User: The target is a T9SS type B sorting domain-containing protein from Flavobacteriaceae, possibly a single domain of it: MVVEDENGCTAEAQINMEFIDIEIPNFFTPNDDGDNDTWVPENLEGFPRARVEVFDRYGRIITQFGHKGEWDGTYNGSLLPTGDYWYTITLDGGRQFVGNVTLYR

The starting nanobody is: EVQLVESGGGLVQAGESLRLSCAASGSTISDEPVGWYRQPPGKQREGVAAIMPNGMELYAESVKGRFAISKANAKNTVYLQMNSLRPEDTAVYYCKVEVDSREYWGQGTQVTVSS

Predicted starting complex, target first:
Amino acid sequence: MVVEDENGCTAEAQINMEFIDIEIPNFFTPNDDGDNDTWVPENLEGFPRARVEVFDRYGRIITQFGHKGEWDGTYNGSLLPTGDYWYTITLDGGRQFVGNVTLYR
Amino acid sequence: EVQLVESGGGLVQAGESLRLSCAASGSTISDEPVGWYRQPPGKQREGVAAIMPNGMELYAESVKGRFAISKANAKNTVYLQMNSLRPEDTAVYYCKVEVDSREYWGQGTQVTVSS
């Protein structure tokens, strides 16, 4: 696959094709078993300007990170409980995704 | 048991408006986060908007400025006002709430926007 940017008309600048887009996991299990111990959208590292924000169920900011970051289910060193946490993911060109991820302990 | 019932969907022309309702029973949702999701034909479900107990509203970029989420706590109901509808807004719309660490989803309401 060839990465392309040939359309010349980029209204807020969507590149016609990223060869892999993000995939957003809807859960993780931060229990130090080596599987699903952090939450990060798959392929986020391919989007250098990405910004992820995670909020608790009350709307308070828990963490934020860029394309090389991830979230381990903690806030200020404290383990957060099982439940839904809400996110925004902003990518290049102003693409923004919202939703929730379930933390299971 | 918590139940969510979506309503307000239908067939409309591009540029028109619809207001979706998500009525909850079996628990009070006034202090719970509530989200709206949609599943377009042949695509995966995607987040549309959410309203948090502190009043913060989250929107996908594709709907920002056109859709507004709100709640009527006295009616135990969350709304999605959808203005300036486009054919790409065609989808089944679902509401979702988390109560007592469990997710509850409605059955969905169909929105179809024709040109």
């Amino acid at each position: 696959m060839v990465v392309e940017d040939e359309n010349g008309c980029t209204a807020e600048a969507q590149i016609n094709m990223e060869f892999i887009d993000i995939e957003i996991p809807n859960f993780f299990t931060p229990n130090d078993d080596g599987d699903n111990d952090t939450w990060v959208p798959e392929n986020l590292e391919g989007f250098p300007r990405a910004r992820v924000e995670v909020f608790d169920r009350y709307g308070r900011i828990i963490t934020q990170f860029g394309h090389k970051g991830e979230w381990d289910g903690t806030y200020n060193g404290s383990l957060l409980p099982t439940g839904d946490y809400w996110y925004t993911i902003t990518l290049d060109g102003g693409r923004q995704f919202v939703g929730n991820v379930t933390l299971y302990r | 048991e918590v139940q969510l019932v979506e309503s307000g969907g239908g067939l409309v022309q591009a540029g028109e408006s619809l207001r979706l309702s998500c009525a909850a029973s079996g628990s009070t949702i006034s202090d719970e986060p509530v989200g709206w999701y949609r599943q377009p034909p042949g695509k995966q479900r995607e987040g549309v908007a959410a309203i948090m107990p502190n009043g913060m509203e989250l929107y996908a970029e594709s709907v920002k400025g056109r859709f507004a989420i709100s709640k009527a706590n006295a009616k135990n109901t969350v709304y999605l006002q959808m203005n300036s509808l486009r054919p790409e807004d065609t989808a089944v719309y679902y509401c979702k709430v988390e109560v007592d660490s469990r997710e509850y989803w409605g059955q969905g309401t169909q929105v179809t926007v024709s040109s």

How does it sit on the target?

Model: The structures and outcomes here are all computed predictions, untested by experiment. Numbering runs sequentially along each chain, without an antibody scheme.

The nanobody covers several strands and adjoining loops. Its Pro33, Ala50 and Met52 gather around target Trp86, while Met56 touches target Phe55 and Leu58 rests on target Thr88 and Val98. Binder Glu32 and Glu98 form salt bridges with target Arg57, and Lys96 forms one with target Asp84. From the framework, Tyr37 and Glu61 hydrogen-bond to target Asn100 and Gln96, respectively.

User: What happens if the binder changes Pro33 to Arg and Glu98 to His?

Model: Predicted affinity decreases sharply. Both original residues contact target Arg57, and the variant has no reliable placement. Adding a positive charge near that arginine while removing a salt bridge may be responsible.

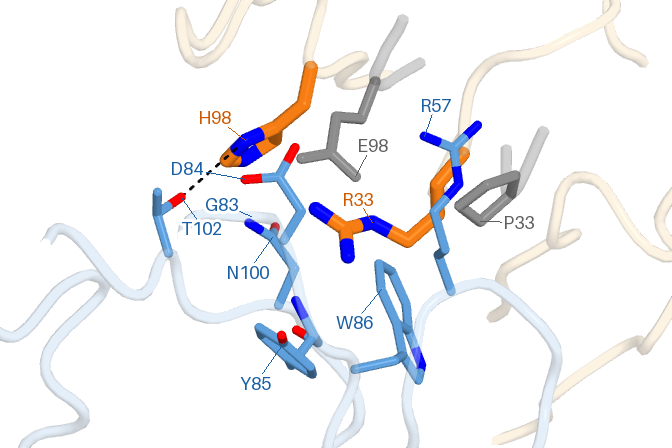
Pro33 to Arg and Glu98 to His near target Arg57, Asp84 and Trp86, with old side chains gray, new ones orange and target residues blue. Each close-up shows one of several predicted models, with close polar atoms joined by dashes; the description keeps to bonds found in a majority of the models.

User: What about Pro53 to Val with Ser101 to Lys?

Model: The modelled interface improves, making this the current lead. In CDR2, Val53 keeps the packing against target Arg57 and Tyr58 and adds a backbone hydrogen bond to Arg57, plausibly because valine has the amide hydrogen proline lacks. Binder position 101 only grazes the target either way, though the swaps' effects are not separated.

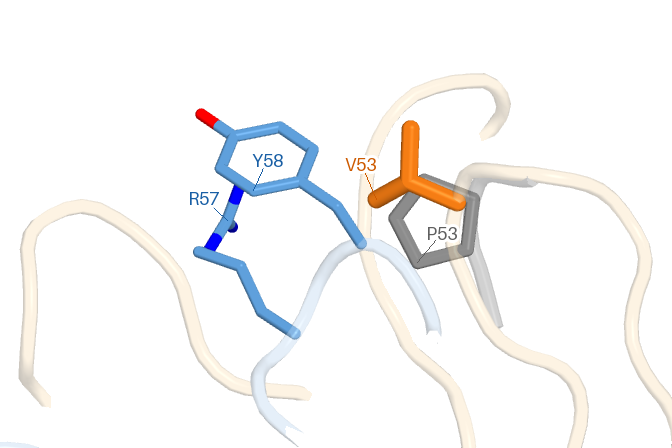
Pro53 to Val beside target Arg57 and Tyr58.

User: And Met56 to Asn?

Model: It is predicted to bind worse. Asn56 hydrogen-bonds to the backbone of target Gly59 but leaves target Phe55, suggesting that nonpolar packing is worth more here.

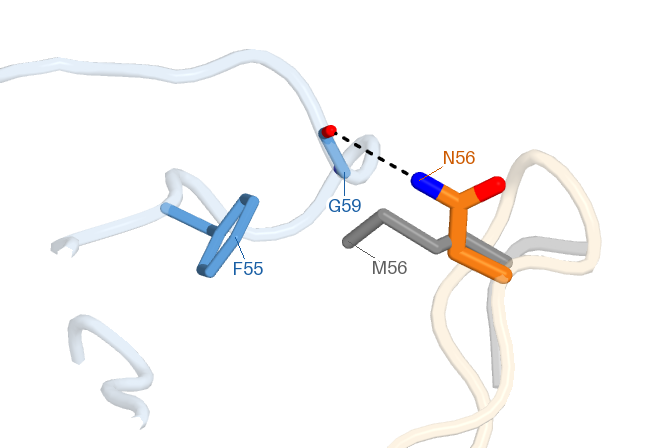
Met56 to Asn beside target Phe55 and Gly59.

User: How does Pro33 to Ala fare?

Model: Predicted affinity increases, and Ala33 joins the current lead. This CDR1 position still touches target Arg57 and Trp86, while binder Asn54 gains a backbone hydrogen bond with target Tyr58. Removing the rigid ring may let the loops settle.

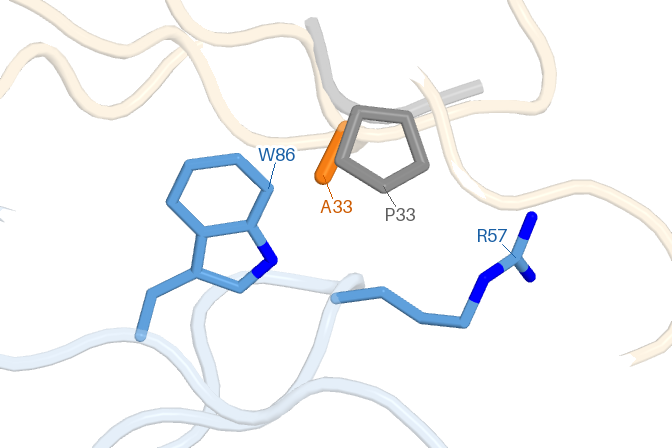
Pro33 to Ala beside target Arg57 and Trp86.

User: What about Val53 to Pro with Met56 to Leu?

Model: The modelled interface deteriorates. Pro53 loses the backbone bond to target Arg57, and binder Asp31 and Ala33 lose contact with that arginine too. Leu56 preserves methionine's contacts, so proline is the likelier cause.

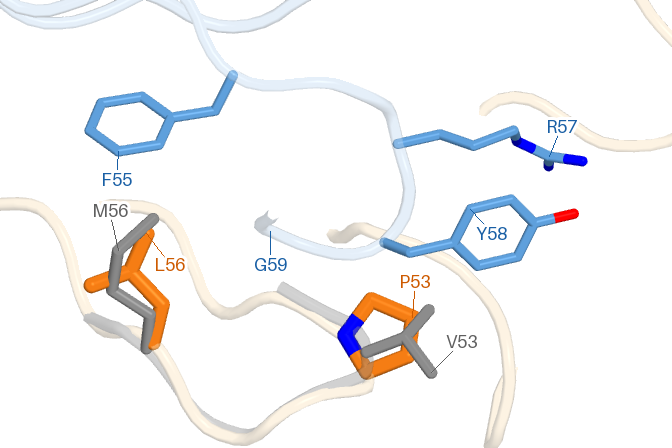
Val53 to Pro and Met56 to Leu near target Phe55, Arg57 and Tyr58.

User: And Leu58 to Tyr with Glu98 to Asp?

Model: The pair is predicted to be very damaging, leaving no dependable binding arrangement. Tyrosine may crowd target Thr88 and Val98, and the shorter aspartate may miss the backbone of target Asp84.

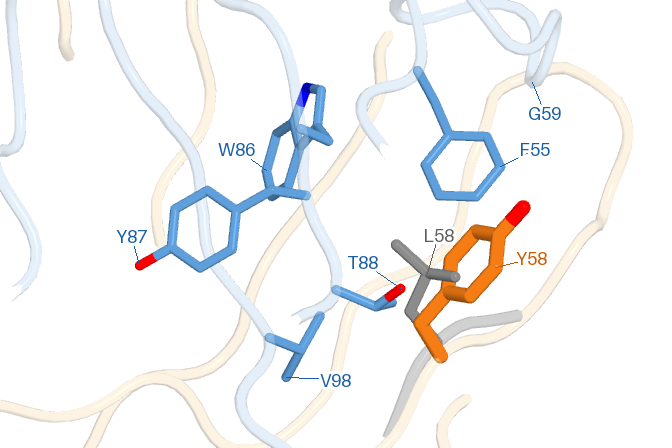
Leu58 to Tyr near target Trp86, Thr88 and Val98.

User: What does Asp31 to Gln do?

Model: Predicted affinity is about unchanged, so Asp31 stays. Its backbone bond to target Arg57 disappears with glutamine, which suggests that bond is dispensable.

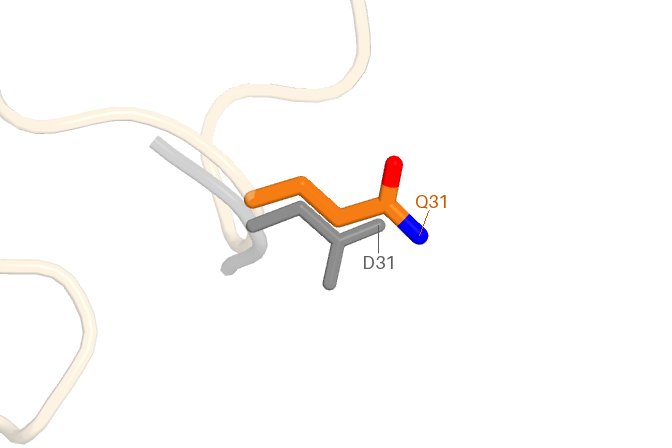
Asp31 to Gln, with no target residue near enough to draw.

User: How about Asn54 to Asp with Leu58 to Pro?

Model: This variant is predicted to bind far worse and cannot be placed with confidence. In the current lead, Asn54 hydrogen-bonds to target Tyr58, and Leu58 covers target Thr88 and Val98. The new charge, a strand distorted by proline, or both could be at fault.

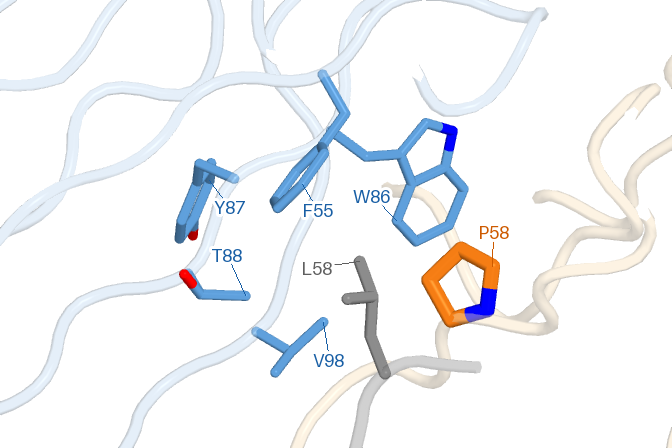
Leu58 to Pro near target Thr88 and Val98.

User: And Met56 to Leu with Glu103 to Leu?

Model: It is inferior by the score. Leu56 retains contact with target Phe55 but not Gly59. In CDR3, Leu103 still lies against target Asp84 but cannot make glutamate's hydrogen bond to target Thr102.

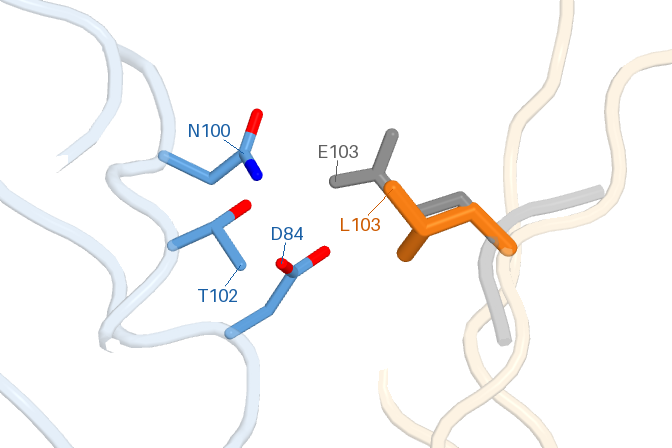
Glu103 to Leu near target Asp84, Asn100 and Thr102.

User: What comes of Asp31 to Glu with Gly35 to Ala?

Model: Predicted affinity decreases. Glu31 keeps the backbone bond to target Arg57, and Ala35 presses against target Trp86, which glycine only brushes. These contacts don't explain the decline.

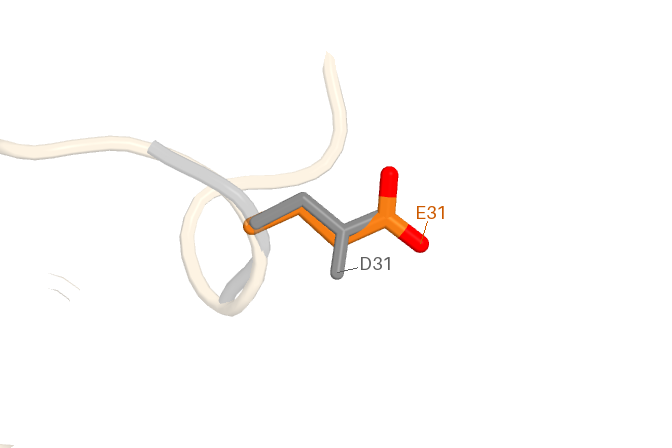
Asp31 to Glu, with no target residue within drawing range.

User: What about Glu103 to Leu alone?

Model: The modelled interface deteriorates greatly. The bond to target Thr102 goes, as does the salt bridge from binder Lys96 to target Asp84. A hydrophobic side chain seems to unsettle this polar cluster.

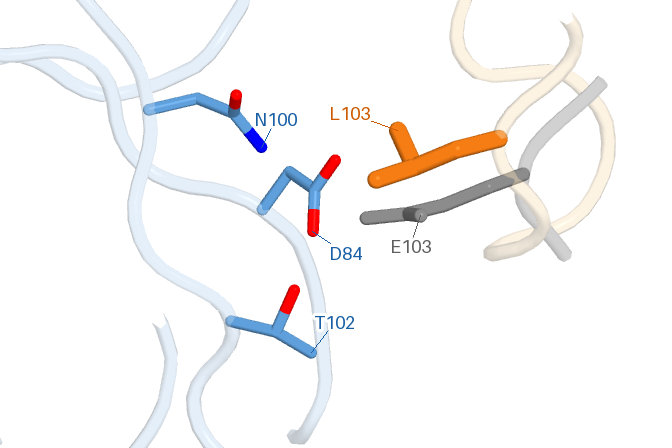
Glu103 to Leu beside target Asp84, Asn100 and Thr102.

User: And Met56 to Phe with Leu58 to Thr?

Model: Together they are predicted to be damaging. Phe56 touches target Phe55 but loses Gly59. Thr58 still meets target Thr88 and Val98, though a smaller, more polar side chain may cover them less well.

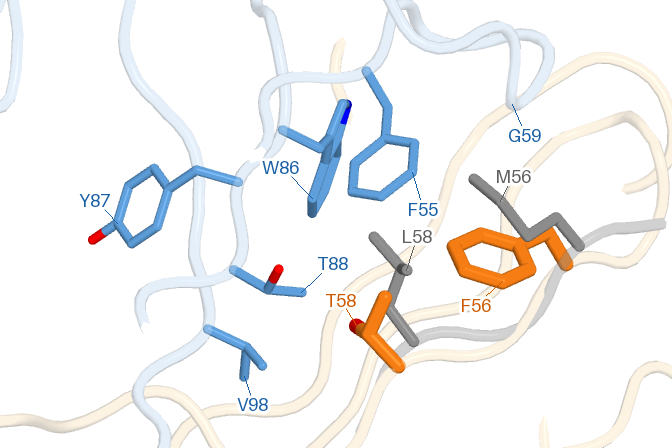
Met56 to Phe and Leu58 to Thr near target Phe55, Thr88 and Val98.

User: How do Met52 to Leu and Glu98 to Ser fare?

Model: They are predicted to be tolerated, without a gain, so neither is kept. Leu52 stays on target Trp86 and trades target Arg57 for Phe55. Ser98 hydrogen-bonds to target Asp84 and removes a like charge beside it, but binder Glu103 loses its bond to target Thr102. Gains and losses may cancel.

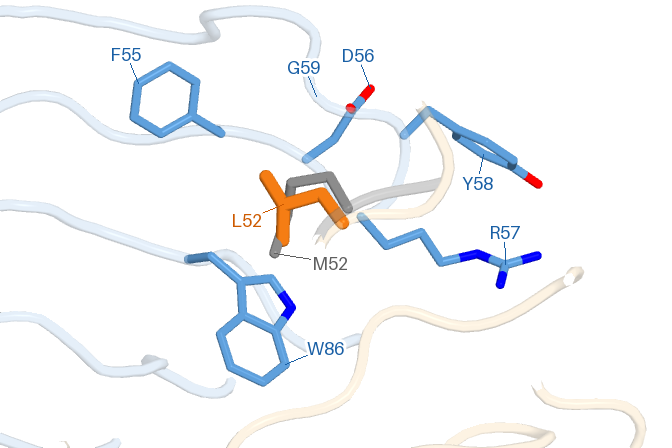
Met52 to Leu near target Phe55, Arg57 and Trp86.

User: What about Thr28 to Ser with Met56 to Leu?

Model: This variant is predicted to bind better and becomes the current lead. Binder position 28 makes no lasting contact either way. Leu56 keeps target Phe55 while releasing Gly59, and binder Tyr37 gains packing on target Trp86. Leucine plausibly helps, since it also lessens the predicted damage of Glu103 to Leu, but Ser28 may contribute.

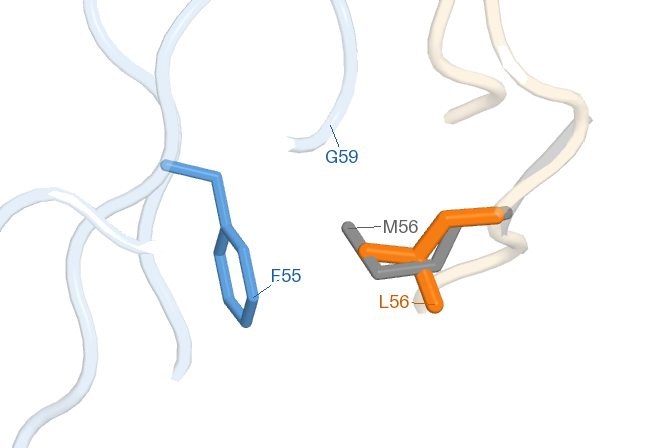
Met56 to Leu beside target Phe55 and Gly59.

User: And Glu103 to Gln?

Model: It is about level by the score, so Glu103 remains. Glutamine gives up the bond to target Thr102 but forms one with target Asp84. Given the leucine result, hydrogen bonding appears to matter more here than charge.

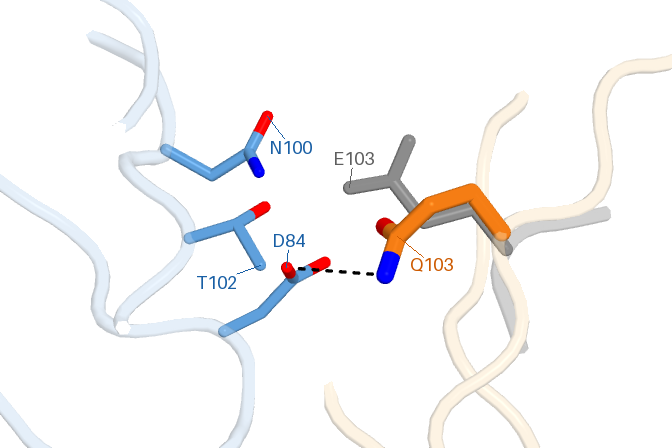
Glu103 to Gln near target Asp84, Asn100 and Thr102.

User: What does Asp31 to Asn do?

Model: Predicted affinity holds roughly steady, and the current lead stands. Asn31 loses the backbone bond and only skims target Arg57, again suggesting a minor contact.

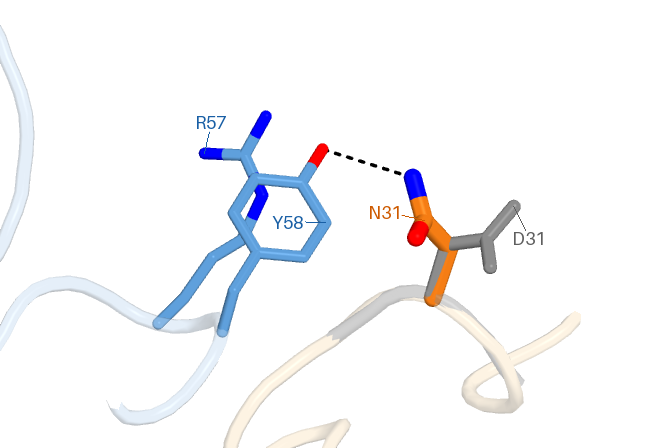
Asp31 to Asn near target Arg57 and Tyr58.

User: And Leu58 to Tyr alone?

Model: Predicted affinity decreases steeply. Leucine fits against target Phe55, Thr88 and Val98, whereas tyrosine yields no trustworthy placement, perhaps because its ring is too bulky. This swap could by itself account for its earlier result alongside Glu98 to Asp.

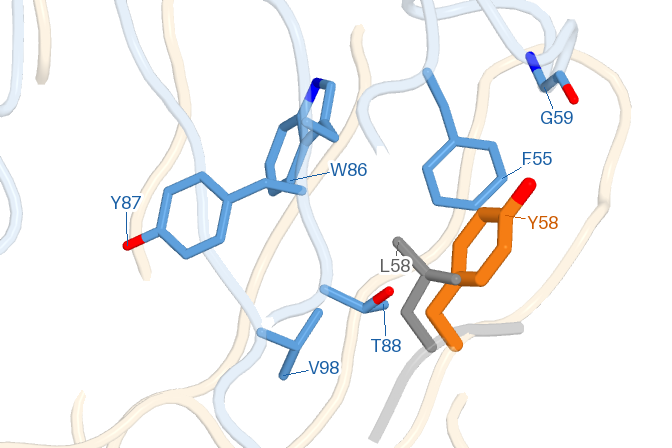
Leu58 to Tyr near target Phe55, Thr88 and Val98.

User: Which design is best overall?

Model: The current lead, which is predicted to bind far better than the start. It carries Thr28 to Ser, Pro33 to Ala, Pro53 to Val, Met56 to Leu and Ser101 to Lys.

Its sequence is: EVQLVESGGGLVQAGESLRLSCAASGSSISDEAVGWYRQPPGKQREGVAAIMVNGLELYAESVKGRFAISKANAKNTVYLQMNSLRPEDTAVYYCKVEVDKREYWGQGTQVTVSS

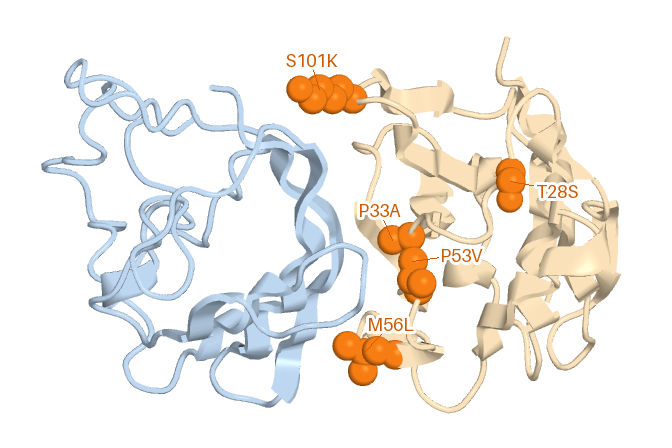
The final complex, with the target pale blue, the binder pale orange and side chains that differ from the start as orange spheres.

User: What does this target want from a binder?

Model: The predictions favor modestly sized nonpolar side chains over target Phe55, Trp86, Thr88 and Val98: alanine at binder position 33, methionine or perhaps leucine at 52, and leucine at 56 and 58. They also favor backbone pairing of binder Val53 and Asn54 with target Arg57 and Tyr58.

Polar contacts surround that core. Binder Glu32 and Lys96 pair with target Arg57 and Asp84, and binder Tyr37 and Glu61 bond to target Asn100 and Gln96, though no swap tests these four directly. Binder position 103 suits a hydrogen-bonding glutamate or glutamine, while 31 accepts several polar residues.

In the binder, the predictions argue against tyrosine at 58, leucine at 103 and asparagine at 56. On the weaker evidence of paired swaps, they also disfavor proline at 53 or 58, and arginine at 33 together with histidine at 98.